# Antibody Fv variants against the toxin RelE

The target is the addiction module toxin RelE from Coriobacteriia: MNYTEGFLDDAAAIWSERVKRSLVQALAALESFPEIGSTDVADSIRERYGSEVRKMTVGSFILVYEYDRTADEVWVYGLVPMRRAR

Starting Fv, numbered sequentially along each chain: VH: QVQLVESGGGVVRPGRSLRLSCAASGFTVSSYIMNWVRQAPGKGLEWVAYIGNDANDKYYRDSVKGRFTISRDDSKNTLYLQMNSLRTEDTAVYYCARYYIGNFAYGENESGMDVWGLGTTVTVSS VL: DIVMTQSPLSLSVTPGEPASISCRSSQSRVNSLAPRYLDWYLQKPGHSPQLLIYLISNRASGVPDRFSGSGSGTEYTLKISRVEAEDVGVYYCMQVRRSIFTFGQGTKLEIK

Modelled complex:
Amino acid sequence: MNYTEGFLDDAAAIWSERVKRSLVQALAALESFPEIGSTDVADSIRERYGSEVRKMTVGSFILVYEYDRTADEVWVYGLVPMRRAR
Amino acid sequence: QVQLVESGGGVVRPGRSLRLSCAASGFTVSSYIMNWVRQAPGKGLEWVAYIGNDANDKYYRDSVKGRFTISRDDSKNTLYLQMNSLRTEDTAVYYCARYYIGNFAYGENESGMDVWGLGTTVTVSS
Amino acid sequence: DIVMTQSPLSLSVTPGEPASISCRSSQSRVNSLAPRYLDWYLQKPGHSPQLLIYLISNRASGVPDRFSGSGSGTEYTLKISRVEAEDVGVYYCMQVRRSIFTFGQGTKLEIK
């Protein structure tokens, strides 16, 4: 599992303990089920993070990531408030 | 009631084909990760195949790759396992199982193979 | 490929006594931010498997509190604080990684 500095900054800004616990569960899910996230992402998200990204809802946030099936690598790019991911 | 019912098992010779079906009721198969798990006589559980919420997300144990195909028909709420080029080591009871993962938007953490069918028996022998 | 190794493979317990089953994953990498997807299942004689424990330590609905799971890294344990006759069957650990599910060999629990 690979984390960008942008994701680590986003995660560090989370104040809600409930959202932090949900994030831990979501990251565990990606290690086990890397294709569980939706490919139906807003164009603004694709422009910012790339065309091959997936999303998962985590509390009031969208977790943005990519799974490279050939390399078997998961890249976690960001954690974006839902209001800004539309 | 949530239920899974397998069918299509039988006795066949090596090299033949069978198609297993798993009819689901009380839930929508396309909303869950669905699995086939098998158990040879007197042996342990062995995972066989996986299909995700997206029907294109399919995974197989190495020993069945290229021979078995998992699929589903959402209009019939039914999971399938097409088994080609059967071998004697494929002899087993085949279970279908629903794998639940909680909704992280609501902080749910429940998971696991929470619903299993009763199994259907496949015997591959000369 | 991941191998899940259970110990012991067979266990005979006097009713009312504790039991402990271990499970070791050959996958040494641990995500420090998130726990491993590791479950425990019970297959009672003549029945389909049933979920006991999910995500290492959480009891599934309807599972008695005498069942507990623990572990981290590569070592995981299922404990039964007081074995009852209905606990007879085969116990399996199972790990999920990259959509591949791996069961342990099973531990058969019997009553003395």

All structures and outcomes here are computed predictions, and nothing has been measured experimentally.

## Step 1: heavy Y99E and light P35I/S99I

Heavy Y99E with light P35I/S99I is predicted to be severely damaging. In the starting design, heavy Y99 rests against target F33, light P35 against target A28, and light S99 forms a main-chain hydrogen bond with target S32. The variant cannot be placed reliably on the target, so its contacts are unknown. A carboxylate beside a phenyl ring is plausibly costly, but no change is isolated. The start remains the running best.

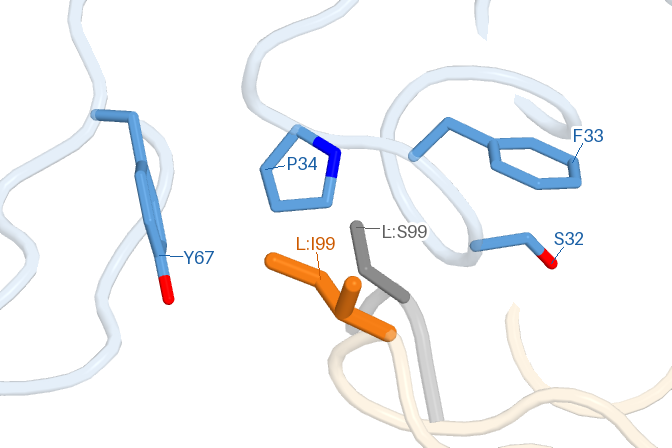
Light S99I laid onto the earlier pose, with the old side chain gray, the new one orange, and target S32, F33, P34 and Y67 blue. Dashes in these pictures mark polar contacts in a single prediction; the text follows the consensus of the predictions, so the two can differ.

## Step 2: heavy D57T

Heavy D57T is predicted to improve binding and becomes the running best. The CDR-H2 aspartate lies against target E35, bringing negative charges together. Threonine keeps the contact without the charge, so relief of repulsion is the likely explanation.

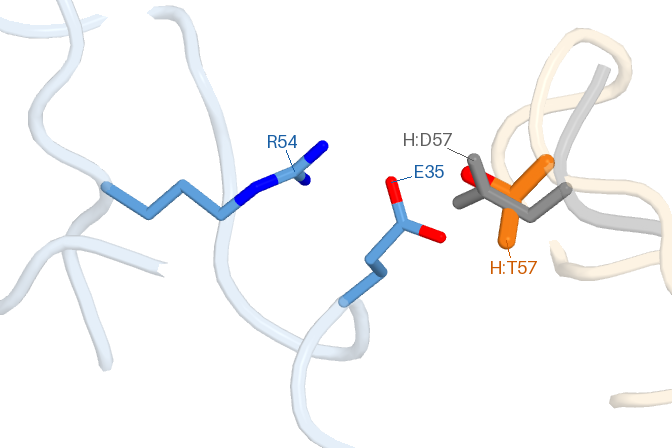
Heavy D57T with target E35 and R54.

## Step 3: light R97K/S99R

Light R97K/S99R ranks worse and is dropped. In CDR-L3, light R97 forms a salt bridge with target D72, whereas lysine only grazes target E31 and S32. The new light R99 keeps the main-chain bond to target S32, meets P34, hydrogen-bonds to Y67 and pairs with E35 and D72. These additions may not repay the loss at light 97, although the changes are not tested separately.

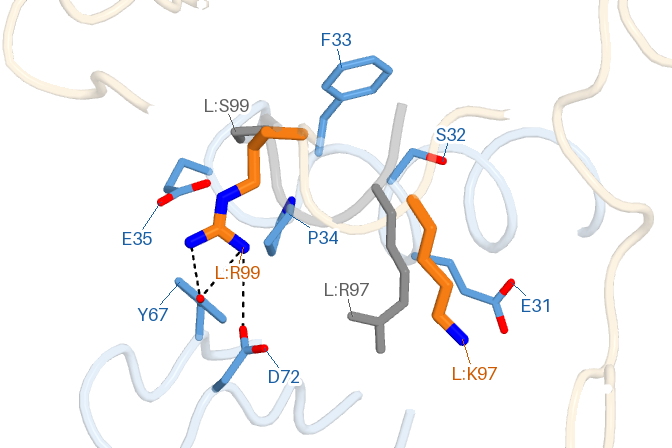
Light R97K/S99R with target E31, S32, P34, E35, Y67 and D72.

## Step 4: light A34S

Light A34S is predicted to be tolerated, leaving the running best as it is. Like alanine, serine at this CDR-L1 position touches target V24 and A28, and it adds a hydrogen bond to the A28 backbone. That bond may do little more than offset the cost of taking a hydroxyl out of water.

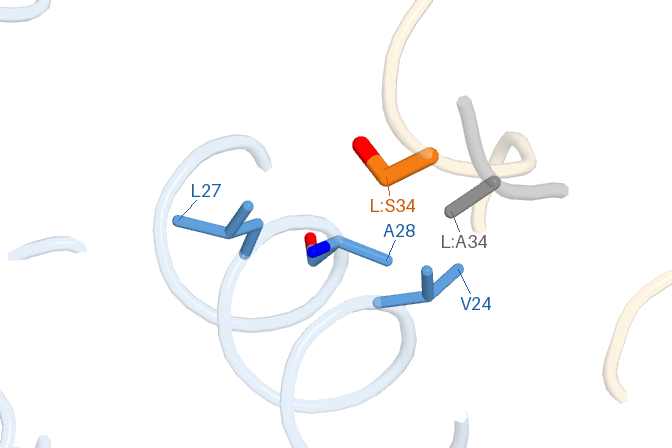
Light A34S with target V24, L27 and A28.

## Step 5: heavy G107N

With heavy G107N, the modelled interaction is essentially unchanged. The CDR-H3 glycine scarcely reaches target S22 and Q25, while asparagine lies against target R18 and hydrogen-bonds to S22. The extra contacts bring no evident benefit, and glycine stays.

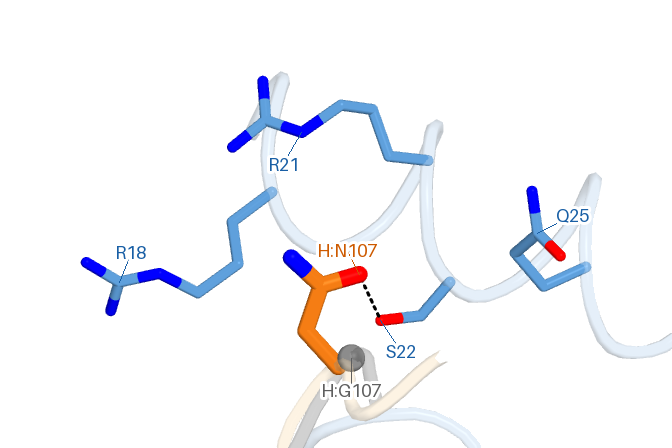
Heavy G107N with target R18, R21, S22 and Q25.

## Step 6: heavy A55P/I101V

Heavy A55P/I101V is a better predicted binder, and both changes are carried forward. Heavy 55 in CDR-H2 has no lasting target contact as either residue. In CDR-H3, valine covers target F33 and I36 just as isoleucine does. Elsewhere, heavy F104 gains contact with target V58, and light R98 bonds to the backbone of target D72. A stiffer loop or a smaller side chain could let the interface settle, but neither change can be credited alone.

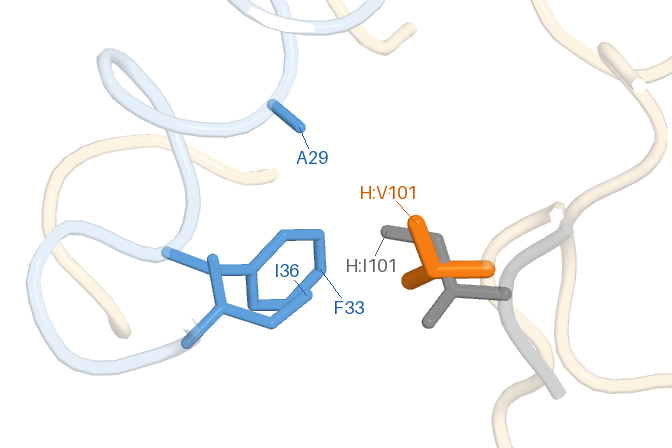
Heavy I101V with target A29, F33 and I36.

## Step 7: heavy Y50W and light R98L/F101V

Combining heavy Y50W with light R98L/F101V is predicted to impair binding, so none is kept. Tryptophan preserves the contact of heavy 50 with target F33, but light V101 loses the contact that phenylalanine makes with that ring. Light L98 retains main-chain bonds to target E31 and S32 while giving up the salt bridges to E31 and D72. Either loss could outweigh the new contacts that appear along CDR-L1.

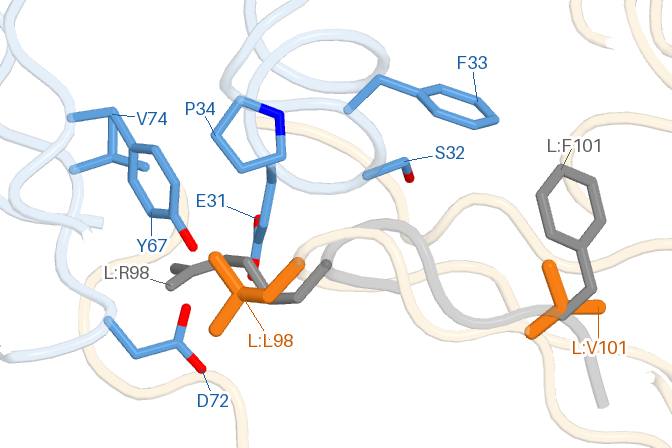
Light R98L/F101V with target E31, S32, F33, P34 and D72.

## Step 8: light R98N

The modelled interaction gets weaker with light R98N alone. Arginine pairs with target E31 and D72, hydrogen-bonds to their backbones and lies along P34. Asparagine keeps only a main-chain bond to target E31. It appears to lack the reach and charge that this acidic patch calls for, and arginine stays.

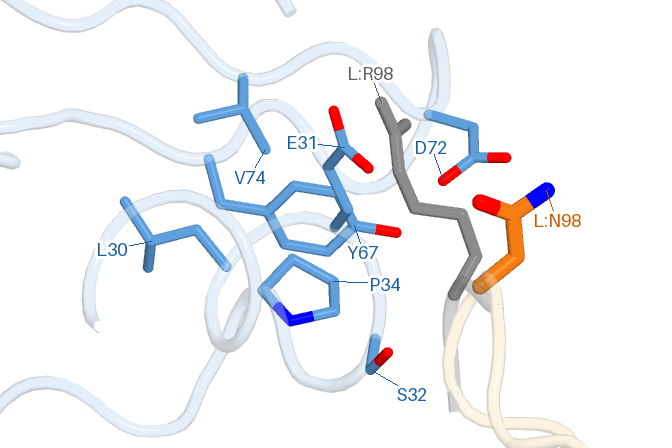
Light R98N with target E31, S32, P34 and D72.

## Step 9: light P35S

Light P35S is predicted to be advantageous and joins the running best. Proline touches target A28, while serine has no persistent contact. Its CDR-L1 neighbours rearrange: light L33 moves from target Y3 to A28, light A34 moves from target A28 to E31, and light R36 also reaches target A28. The benefit may therefore be indirect, from a loop that sits differently with a small, flexible residue here.

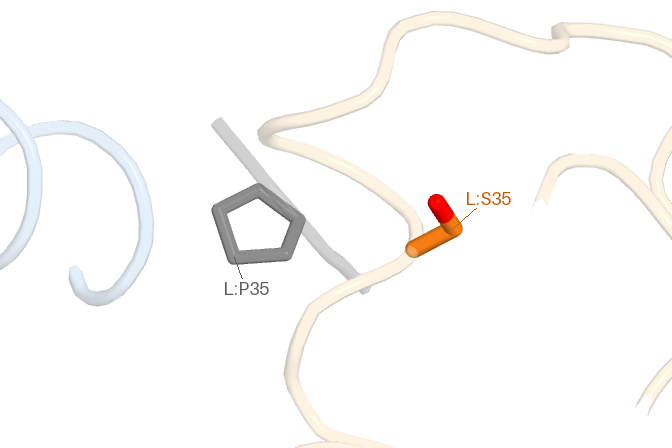
Light P35S, with the old binder laid onto the new pose and no target residue near enough to draw.

## Step 10: heavy Y59K/N109A

Heavy Y59K/N109A is a poorer predicted binder and is set aside. Heavy Y59 in CDR-H2 lies against target E35 and hydrogen-bonds to it. Lysine makes a salt bridge instead, but approaches the positive target R69. In CDR-H3, heavy A109 contacts target Q25, which asparagine only brushes, and heavy A105 loses its main-chain bond to target T57. Lost packing or that lost bond may contribute, but the cause is not isolated.

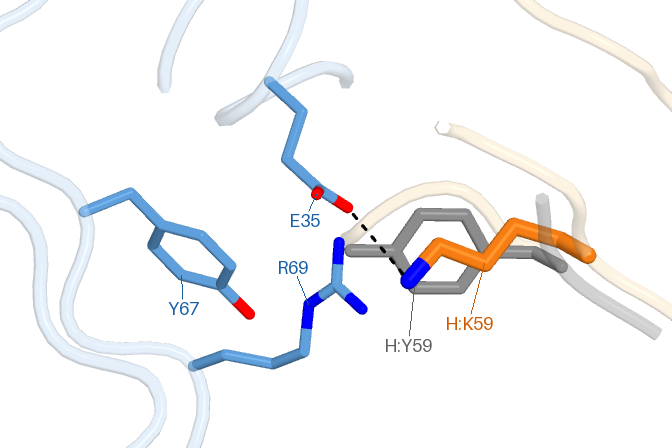
Heavy Y59K with target E35, Y67 and R69.

## Step 11: heavy F104L

Heavy F104L is predicted to be damaging. The CDR-H3 phenylalanine spans target Q25, A26 and A29 on a helix and M56 and V58 on a strand, with a main-chain bond to target G59. Leucine holds on to M56 alone, suggesting that it is too small to bridge these surfaces. The running best keeps phenylalanine.

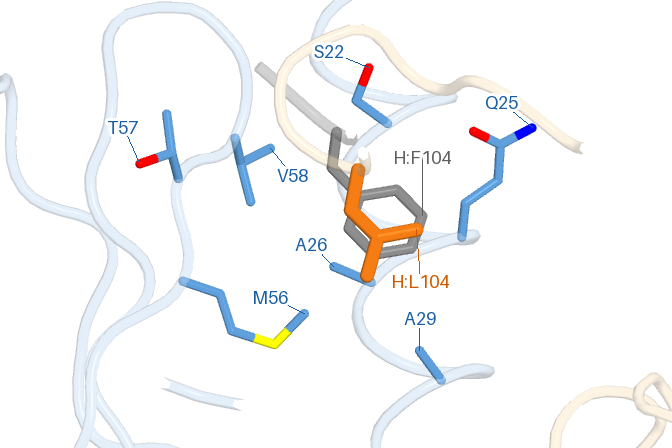
Heavy F104L with target Q25, A26, A29, M56 and V58.

## Step 12: heavy F104I

Heavy F104I also ranks worse than the running best and is dropped. Isoleucine retains target Q25 and A26 on the helix, but loses A29, the strand contacts and the bond to G59. Each aliphatic replacement covers only part of the site, which implies that the broad aromatic ring matters beyond simple hydrophobicity.

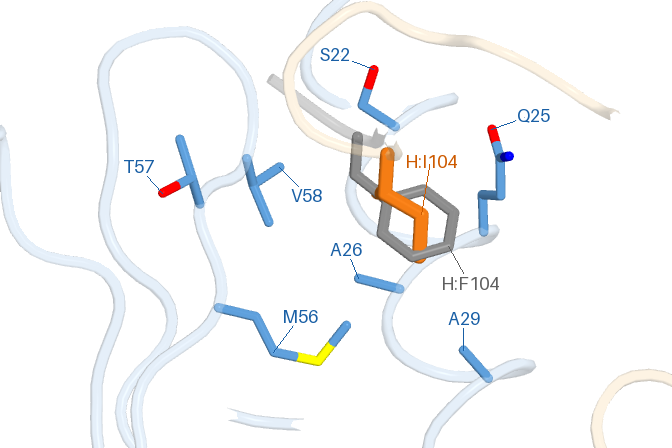
Heavy F104I with target Q25, A26, A29, M56 and V58.

## Step 13: heavy T57S/A105R and light A34S

With heavy T57S/A105R and light A34S, the modelled interaction gets stronger, and all three enter the running best. Heavy S57 adds a hydrogen bond to its contact with target E35. Heavy R105 in CDR-H3 keeps the main-chain bond to target T57 and extends to M82. Light S34 touches target E31, as alanine does.

Heavy Y50 also regains target F33, and heavy N53 bonds to the backbone of target I36. Since light A34S is neutral in step 4, the heavy changes are the likelier contributors, though CDR-L1 has shifted since then.

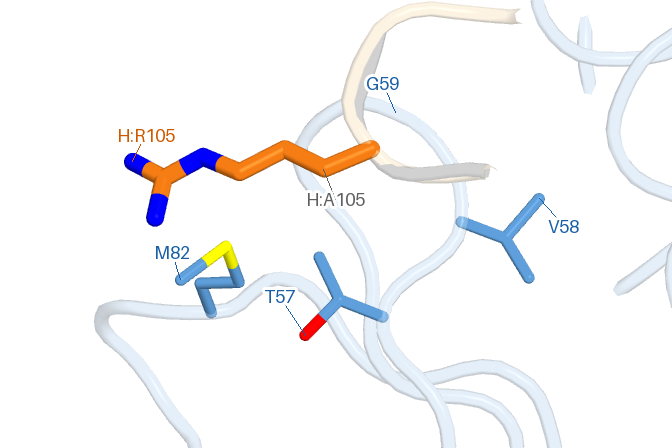
Heavy A105R with target T57, V58, G59 and M82.

## Step 14: heavy Y59R

Heavy Y59R ranks about level with the running best, which keeps tyrosine. Arginine turns the hydrogen bond with target E35 into a salt bridge and lies against the like-charged target R69, while heavy Y50 loses target F33. The gains and costs may roughly cancel.

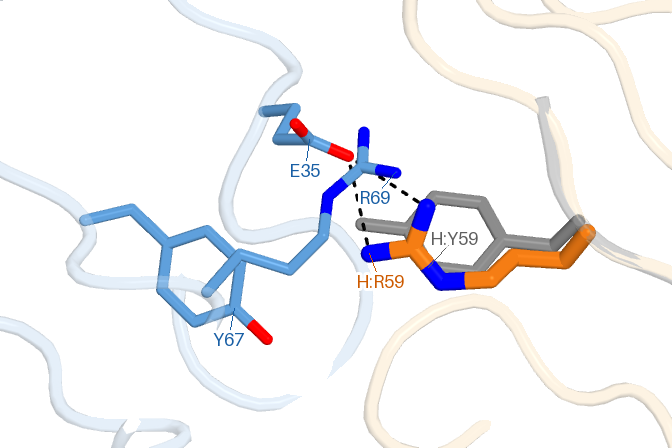
Heavy Y59R with target E35, Y67 and R69.

## Step 15: heavy N109I

Heavy N109I makes no appreciable difference to predicted binding and is not adopted. Asparagine rests on target Q25, whereas isoleucine hardly reaches it. This contact seems to contribute little.

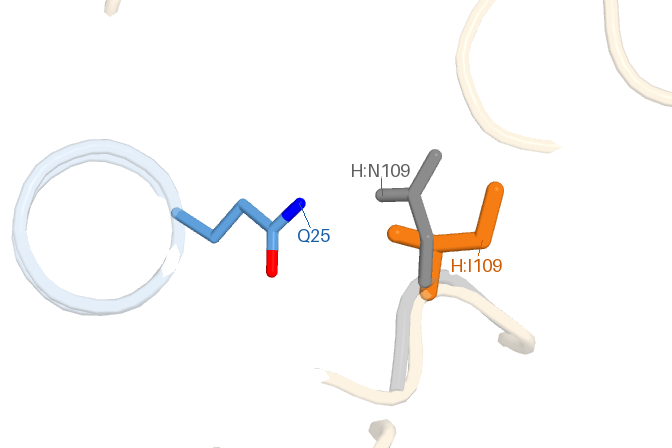
Heavy N109I with target Q25.

## Step 16: heavy N109T and light S99M

Heavy N109T with light S99M is predicted to be tolerated. Threonine maintains the contact with target Q25. Methionine keeps the main-chain bond to target S32 and spreads over F33, P34, E35 and Y67. Heavy N56 and Y59 gain hydrogen bonds to target R69, while light R98 loses its bond to the backbone of target D72. The contacts do not explain why so much added packing brings no gain. The running best is unchanged.

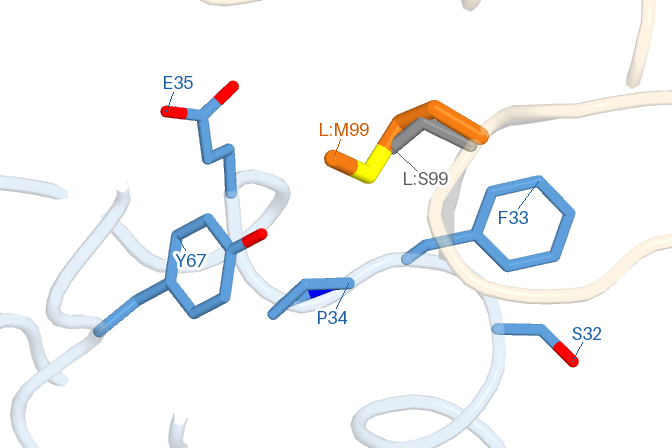
Light S99M with target S32, F33, P34, E35 and Y67.

## Step 17: heavy Y50L/D54N

Heavy Y50L/D54N is predicted to impair binding, and neither CDR-H2 change is kept. Leucine loses the tyrosine's contact with target F33. Heavy D54 forms a salt bridge with target R54, whereas neutral asparagine only skims target T39 and R54. The bond from heavy N53 to target I36 also disappears. Lost aromatic packing, lost charge pairing or both could be responsible.

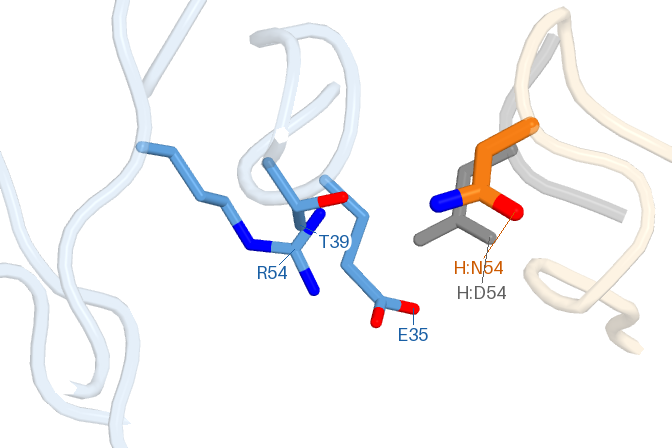
Heavy D54N with target E35, T39 and R54.

## Step 18: heavy I33W/N56D

Heavy I33W/N56D ranks far worse and is discarded. In CDR-H1, isoleucine touches target F33, and tryptophan reaches both F33 and I36. Heavy 56 goes from grazing target R69 to having no stable contact. Nearby, heavy Y50 loses target F33, heavy N53 loses its bond to target I36, and heavy S57 no longer rests on target E35. The bulky indole may displace CDR-H2, though the added negative charge could also contribute.

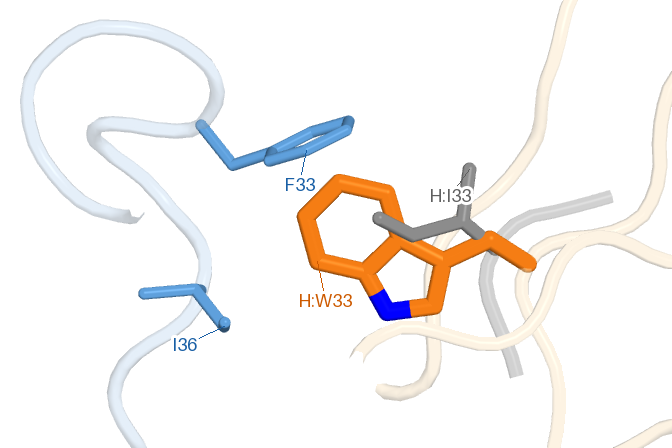
Heavy I33W with target F33 and I36.

## Heavy A55P/D57S/I101V/A105R and light A34S/P35S

The design from step 13 is the best overall. It ranks far above the start, and its interface is predicted with confidence.

Its sequence: VH: QVQLVESGGGVVRPGRSLRLSCAASGFTVSSYIMNWVRQAPGKGLEWVAYIGNDPNSKYYRDSVKGRFTISRDDSKNTLYLQMNSLRTEDTAVYYCARYYVGNFRYGENESGMDVWGLGTTVTVSS VL: DIVMTQSPLSLSVTPGEPASISCRSSQSRVNSLSSRYLDWYLQKPGHSPQLLIYLISNRASGVPDRFSGSGSGTEYTLKISRVEAEDVGVYYCMQVRRSIFTFGQGTKLEIK

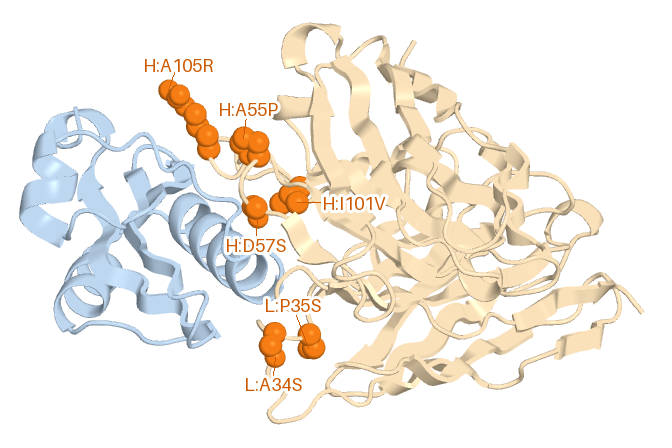
The whole final complex, with the target pale blue, the binder pale orange and side chains that differ from the start as orange spheres.

## What the predictions favor

The predictions favor a closely fitted hydrophobic enclosure around target F33, built from heavy I33, Y50, Y99 and V101 and light Y37, V96 and F101. Variants that put charge into it, shrink its aromatics or enlarge heavy 33 rank worse, although each carries other changes too.

The clearest evidence comes from single changes. Heavy 104 is best served by an aromatic ring spanning the target's helix and strand, and light 98 by a long, positive arginine reaching target E31 and D72. Heavy 57 favors a small, neutral hydroxyl residue beside target E35, and light 35 favors serine over proline. Combined changes give more tentative support to an acid at heavy 54 facing target R54, to heavy P55 with V101, and to arginine at heavy 105 and light 97.

Light 34 and heavy 107 and 109 appear more permissive, and added contacts alone do not ensure a better predicted binder. The things to avoid are negative charge beside target E35, aliphatic replacements for heavy F104, shorter uncharged residues at light 98, and crowding or emptying the enclosure around target F33.